The starting design is an 89-residue minibinder modelled against the aklanonic acid methyl ester cyclase AcmA from Streptomyces galilaeus. It lays its first and fourth helices across the target's strands and neighbouring loops.

Target sequence: MSEQIAAVRRMVEAYNTGKTDDVADYIHPEYMNPGTLEFTSLRGPELFAINVAWVKKTFSEEARLEEVGIEERADWVRARLVLYGRHVGEMVGMAPTGRLFSGEQIHLLHFVDGKIHHHRDWPDYQGTYRQLGEPWPETEHRRP

Starting binder: GKLTPKDIFELFNLITKLMFALRNPKASKKTRKDLLKEIGDHIAKNYKMNGKDKRLHKSWLDQIIKAIDDGDVERSINVLFKMLFYFFF

On helix 1, Phe12, Ile15 and Met19 gather around target Trp122. Binder Thr16 hydrogen-bonds to target Arg120 and Trp122, and binder Arg23 forms a salt bridge with target Asp124. Phe81 and Phe85 on helix 4, followed by the terminal Phe89, cover a patch that includes target Trp76, Arg78, Ile106 and Leu108.

All structures and binding outcomes here are computed, not measured. Each candidate is compared with the template, the best design up to that point.

## Candidate 1: Positions 16, 82 and 89

Thr16→Phe, Lys82→Asp and Phe89→Tyr together give a large predicted loss. The binder can no longer be placed reliably, so its new contacts are unknown. Phenylalanine lacks threonine's hydrogen-bonding hydroxyl, but any of the three mutations could contribute.

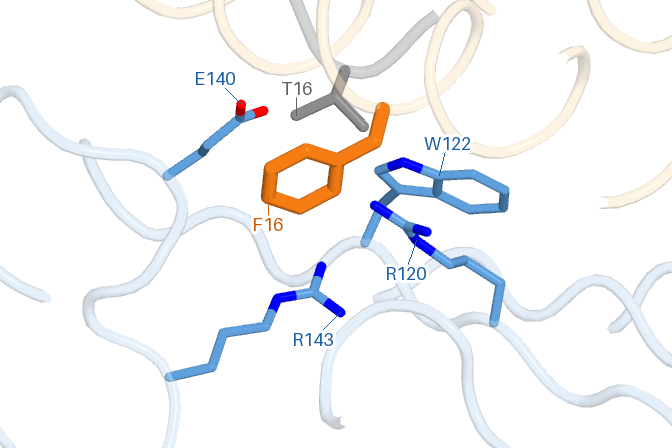
Thr16→Phe near target Arg120, Trp122 and Glu140, with the old side chain gray, the new one orange and target residues blue. Dashes in these pictures mark polar contacts in a single prediction; a bond that most other predictions lack is treated as absent in the text.

## Candidate 2: Positions 15, 23 and 85

With Ile15→Val, Arg23→Ser and Phe85→Arg, computed binding goes down sharply, and no dependable complex emerges. Serine is probably too short to replace Arg23 at target Asp124. The new arginine also brings positive charge to where Phe85 lay against target Arg73 and Arg78, a plausible source of repulsion.

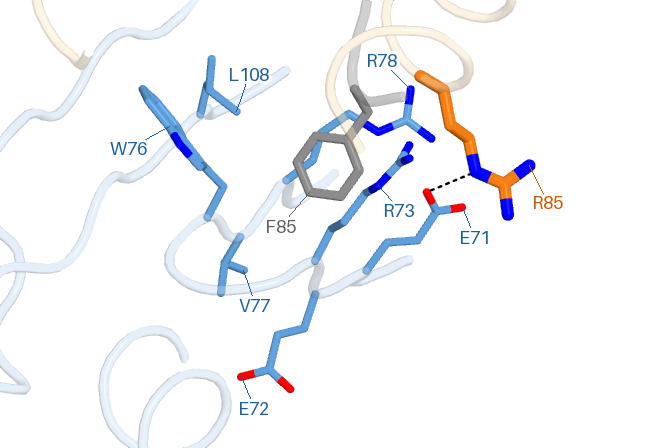
Phe85→Arg beside target Glu71, Arg73, Trp76 and Arg78.

## Candidate 3: Positions 15, 23 and 89

The combination of Ile15→Val, Arg23→His and Phe89→Ser is predicted to be tolerated, leaving the template unchanged. Valine still meets target Trp122. Histidine gives up arginine's links to target Trp122, Pro123 and Asp124 for contact with Gln126, while position 89 moves from target Trp76 and Leu108 to Arg73. New contacts from binder Asn24 and Lys26 to target Glu138 may help balance the exchange.

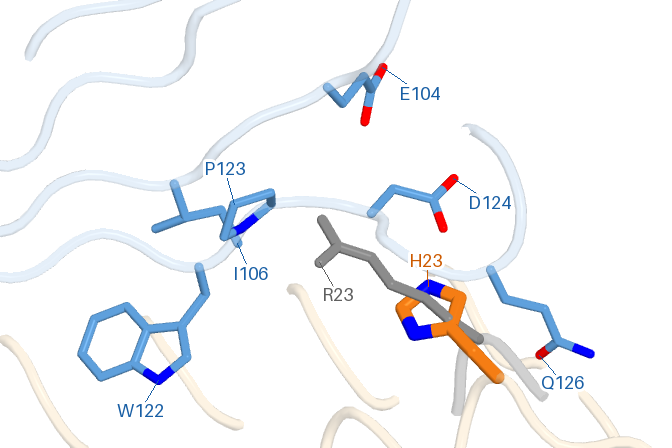
Arg23→His with target Trp122, Pro123, Asp124 and Gln126.

## Candidate 4: Aspartate at 16

Thr16→Asp is predicted to be damaging. Threonine hydrogen-bonds to target Arg120 and Trp122 and rests against Glu140, whereas the aspartate variant has no well-defined placement. Despite the nearby arginine, a carboxylate may be costly to shield from water beside a tryptophan and another acid.

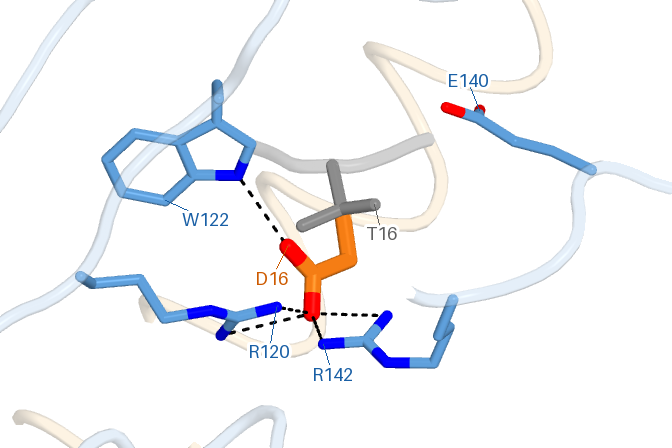
Thr16→Asp among target Arg120, Trp122, Glu140 and Arg142.

## Candidate 5: Positions 85, 88 and 89

Phe85→Leu, Phe88→Ile and Phe89→Ser together give a large predicted gain. Leu85 has a smaller footprint than the ring it replaces but keeps target Glu71, Arg73 and Trp76. Position 88, previously without a steady partner, now packs against target Trp76 and makes a backbone hydrogen bond with it. Ser89 leaves that tryptophan and hydrogen-bonds to the backbone of target Arg73.

Smaller side chains may let the end of helix 4 settle more closely, though no single mutation can be credited. All three enter the template.

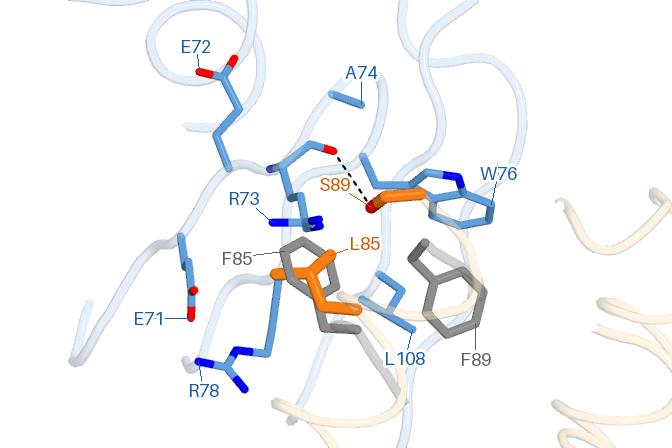
Phe85→Leu and Phe89→Ser against target Glu71, Arg73, Trp76 and Leu108.

## Candidate 6: Positions 20, 23 and 81

The predicted effect of Phe20→Leu, Arg23→Asn and Phe81→Ile is strongly negative. In the template, Phe20 lies against target Gln126 and Trp136, Arg23 bonds to the target backbone, and Phe81 covers target Ile106 and Leu108. Shrinking all three may loosen both helices at once, but the resulting arrangement is too uncertain to tell.

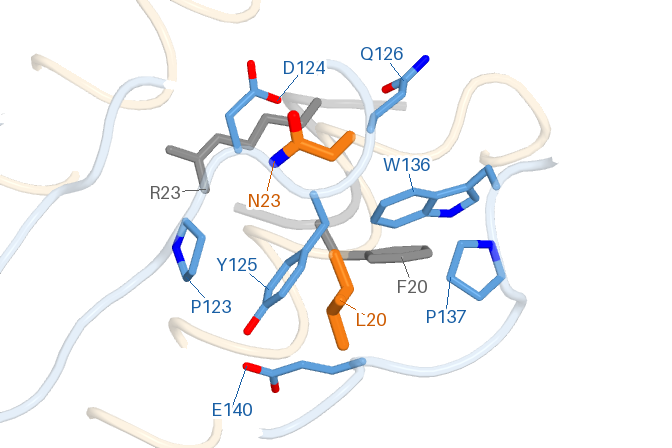
Arg23→Asn and Phe20→Leu near target Pro123, Asp124, Gln126 and Trp136.

## Candidate 7: Glutamate at 81

Phe81→Glu sends computed binding steeply down. Glutamate forms salt bridges with target Arg78 and Arg80 and still touches Ile106, but it loses the ring's contacts with target Leu108 and Trp122. Charge pairing apparently cannot make up for nonpolar coverage of this patch.

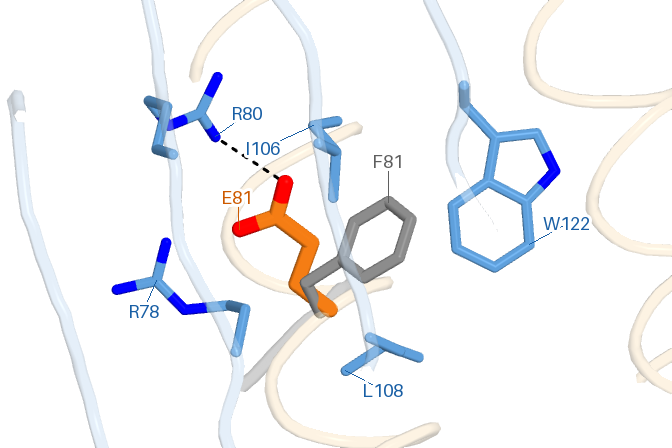
Phe81→Glu with target Arg78, Arg80, Ile106, Leu108 and Trp122.

## Candidate 8: Methionine at 23

Arg23→Met brings a large predicted loss. Methionine lies against target Asp124 and Trp136 but cannot donate arginine's hydrogen bonds to the backbone of target Trp122 and Pro123. Those bonds may matter in this template, although the salt bridge from binder Glu74 to target Arg80 disappears too.

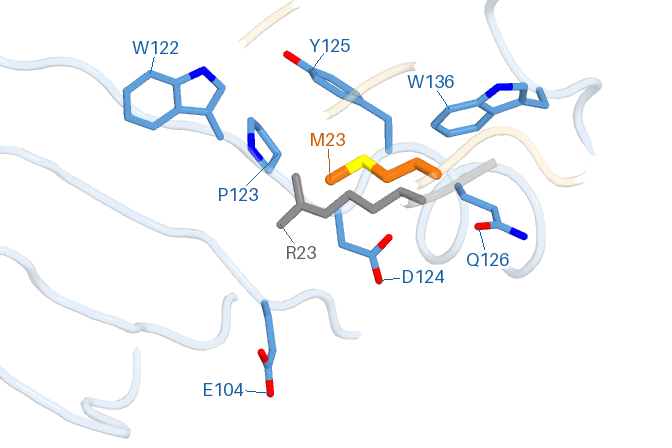
Arg23→Met beside target Trp122, Pro123, Asp124 and Trp136.

## Candidate 9: Tyrosine at 23

Arg23→Tyr is predicted to be severely damaging. The ring rests on target Pro123 and Asp124 without reproducing the backbone hydrogen bonds, and binder Thr16 loses its bond to target Arg120. Filling the space seems insufficient here.

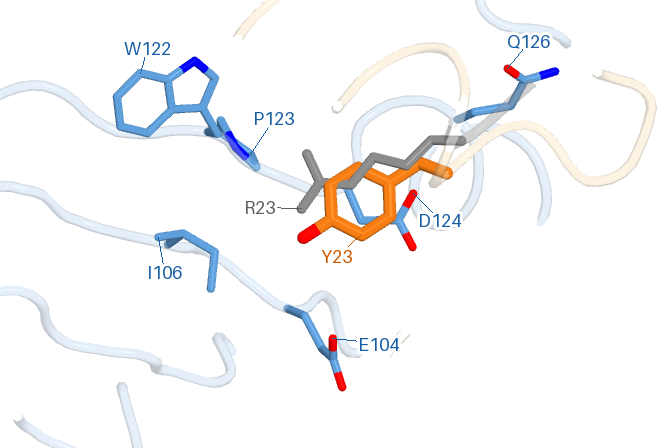
Arg23→Tyr beside target Trp122, Pro123 and Asp124.

## Candidate 10: Positions 15, 20 and 25

After Ile15→Val, Phe20→Lys and Pro25→Glu, computed binding is about level, and the template stays. Valine keeps the contact with target Trp122. Lys20 gives up target Gln126 and Trp136 and only grazes the loop from Glu138 to Glu140, while Glu25 brushes target Gln126 and Arg130. The ring at position 20 appears dispensable in this combination.

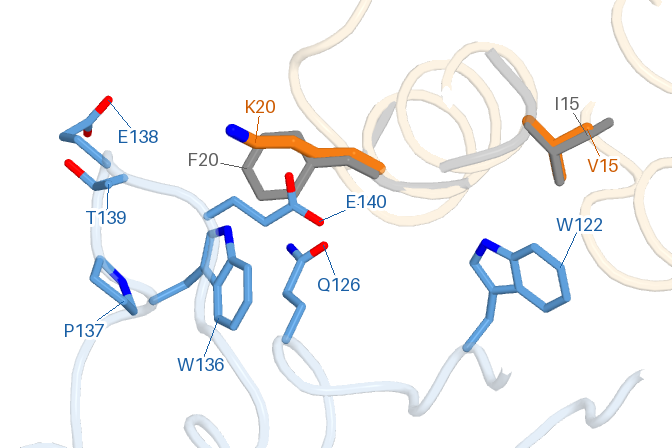
Phe20→Lys and Ile15→Val with target Trp122, Gln126, Trp136 and Glu138.

## Candidate 11: Histidine at 23

On its own, Arg23→His has a strongly negative predicted effect. His23 touches target Asp124 and makes a backbone hydrogen bond with Gln126, but the bonds to target Trp122 and Pro123 are gone. The same mutation is tolerated within candidate 3, which suggests that its cost depends on the rest of the binder.

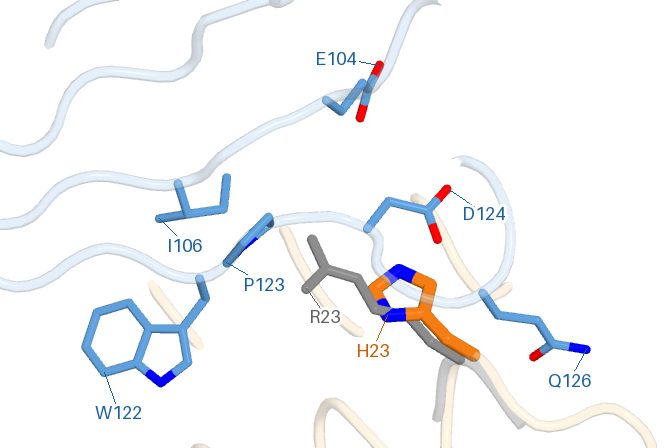
Arg23→His near target Trp122, Pro123, Asp124 and Gln126.

## Candidate 12: Positions 9, 15 and 74

The set Phe9→Glu, Ile15→Val and Glu74→Arg is predicted to be advantageous. Phe9 has no consistent contact in the template, whereas Glu9 forms a salt bridge with target Arg120. The charge reversal at 74 switches its partner from target Arg80 to Glu104, and Val15 stays on target Trp122. Better charge matching is a likely explanation, though the contributions cannot be separated. All three are carried forward.

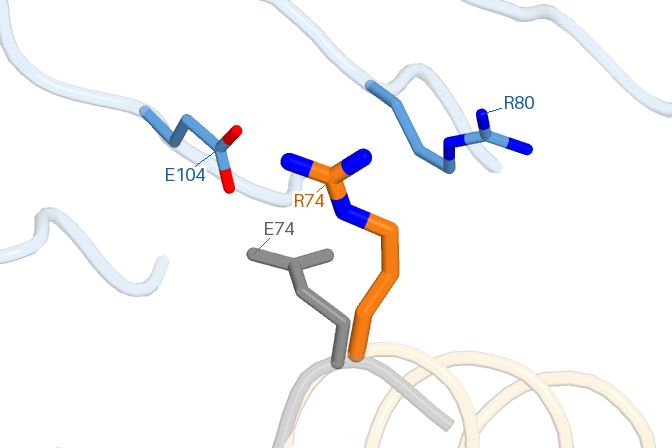
Glu74→Arg with target Arg80 and Glu104.

## Candidate 13: Positions 13, 20 and 23

Asn13→Asp, Phe20→Gly and Arg23→His make little predicted difference and are not kept. At position 13, a hydrogen bond to target Arg120 becomes a salt bridge. Gly20 makes a backbone hydrogen bond with target Gln126, which phenylalanine only skims in this template. His23 lies against target Asp124 and Gln126, without arginine's bonds to the backbone.

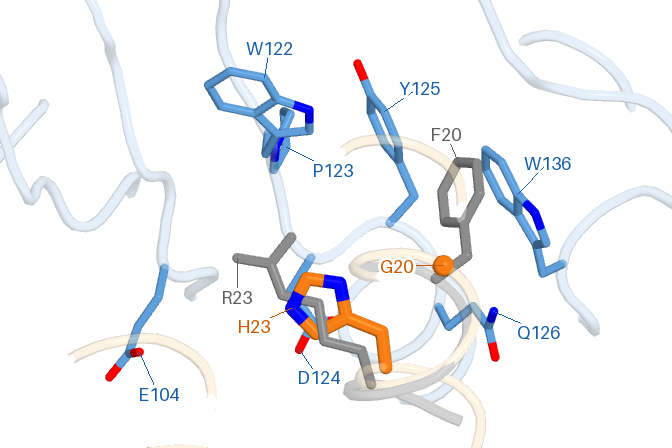
Arg23→His and Phe20→Gly near target Asp124, Gln126 and Trp136.

## Candidate 14: Aspartate at 82

With Lys82→Asp, computed binding goes up slightly. Lysine makes only glancing contact with target Arg78, a like charge, while aspartate forms a salt bridge with it. That pairing probably supplies the small benefit, and the mutation joins the template. It also hints that Asp82 is not the main problem in candidate 1, though the templates differ.

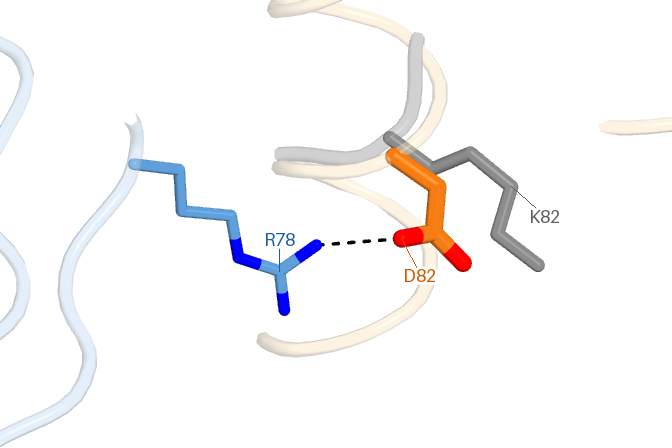
Lys82→Asp beside target Arg78.

## Candidate 15: Positions 20, 85 and 89

Phe20→Lys, Leu85→Phe and Ser89→Ala produce a predicted loss. Lys20 trades packing against target Gln126, Trp136 and Glu138 for a salt bridge with Glu140. Phe85 regains its broad footprint, and Ala89 lacks the hydroxyl that bonded to the backbone of target Arg73.

Binder Ile77 also loses target Ile106, and binder Asn78 and Phe81 let go of target Arg78. The larger ring may be displacing helix 4, but its effect is not isolated.

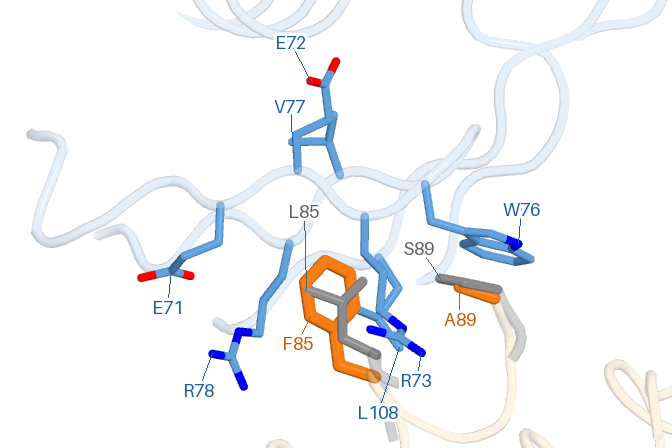
Leu85→Phe and Ser89→Ala against target Glu71, Arg73, Trp76 and Arg78.

## Candidate 16: Methionine at 81

Phe81→Met is predicted to be tolerated, and the template keeps phenylalanine. Methionine retains target Arg78, Ile106 and Trp122, loses Leu108, and adds a backbone hydrogen bond with target Arg78. Set beside the glutamate variant, this suggests that nonpolar bulk matters more here than an aromatic ring.

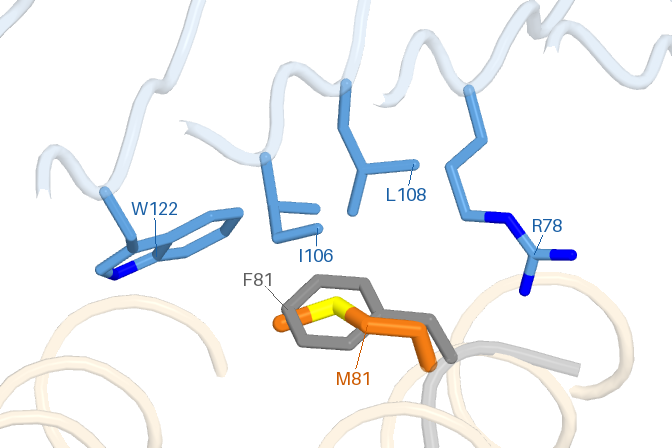
Phe81→Met among target Arg78, Ile106, Leu108 and Trp122.

## Candidate 17: Histidine at 23 on the current template

Arg23→His leaves computed binding essentially unchanged and is not adopted. Histidine again forfeits the bonds to target Trp122 and Pro123 while touching Asp124, this time with a backbone hydrogen bond to target Arg130. The mutations accepted since candidate 11 may make arginine less important. However, binder Glu9 loses its salt bridge here, so the contacts do not clearly explain the tolerance.

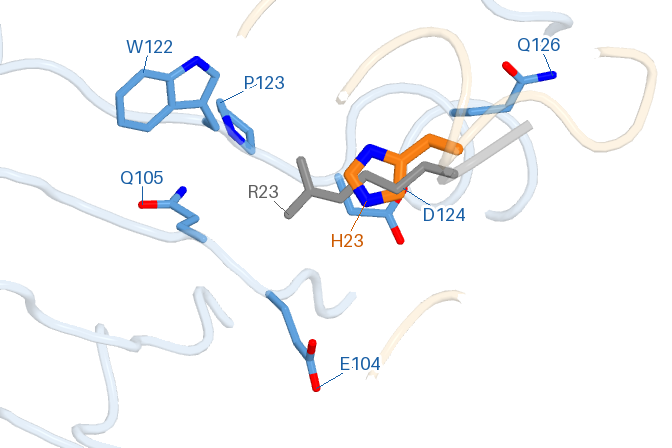
Arg23→His alongside target Trp122, Pro123, Asp124 and Gln126.

## Candidate 18: Tryptophan at 16

The predicted effect of Thr16→Trp is neutral, so threonine stays. Tryptophan replaces the hydrogen bonds to target Arg120 and Trp122 with packing against Trp122, Tyr125 and Arg142. The site seems to have room for a large ring whose surface compensates for the lost bonds, making size alone a doubtful explanation for candidate 1.

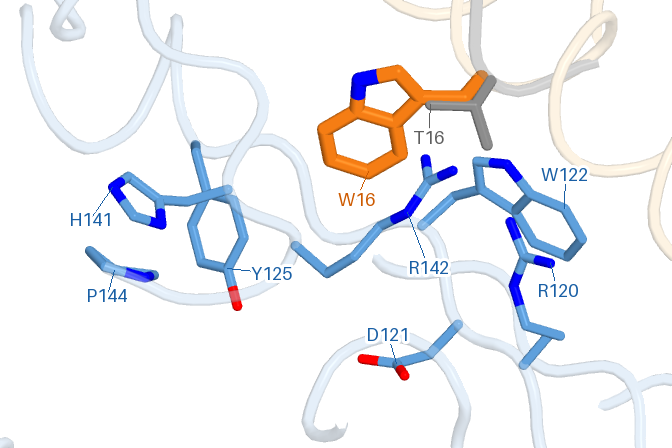
Thr16→Trp with target Arg120, Trp122, Tyr125 and Arg142.

## The resulting design

Candidate 14 is the best overall, with a confidently modelled interface and a large predicted gain over the start. It carries Phe9→Glu, Ile15→Val, Glu74→Arg, Lys82→Asp, Phe85→Leu, Phe88→Ile and Phe89→Ser.

Final binder: GKLTPKDIEELFNLVTKLMFALRNPKASKKTRKDLLKEIGDHIAKNYKMNGKDKRLHKSWLDQIIKAIDDGDVRRSINVLFDMLLYFIS

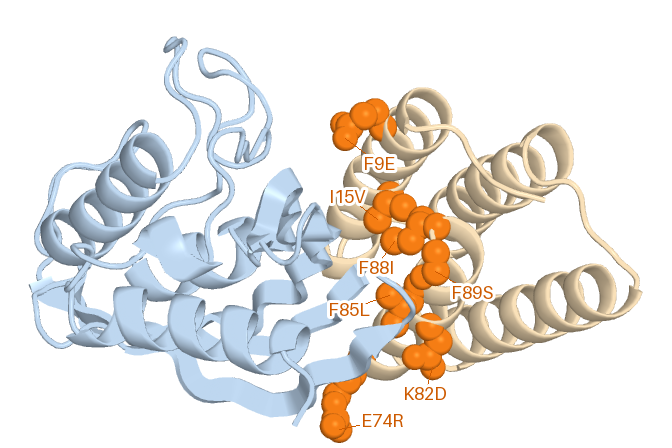
The whole final complex, with the target pale blue, the binder pale orange and side chains that differ from the start as orange spheres.

## What AcmA wants from a binder

The predictions favor a nonpolar centre over target Trp76, Ile106, Leu108 and Trp122. Binder Phe12, Val15, Met19, Ile77 and Phe81 provide it, although only 15 and 81 are varied here. Isoleucine or valine suits 15, and phenylalanine or methionine suits 81. Near target Arg73 and Trp76, the favored ending is Leu85, Ile88 and a hydrogen-bonding Ser89, taken as a set, in place of three phenylalanines.

Around that centre, the predictions favor complementary charges: Asp82 facing target Arg78 and, as part of a combined change, Glu9 facing target Arg120 and Arg74 facing target Glu104. Arginine is the most dependable choice at 23, where it bonds to the target backbone, and histidine is tolerated only in some settings. Position 16 accepts threonine or tryptophan, while 20 looks fairly permissive.

The modelled choices to avoid are aspartate at 16, glutamate at 81, and methionine or tyrosine at 23. Salt bridges look most useful when they leave the nonpolar centre intact.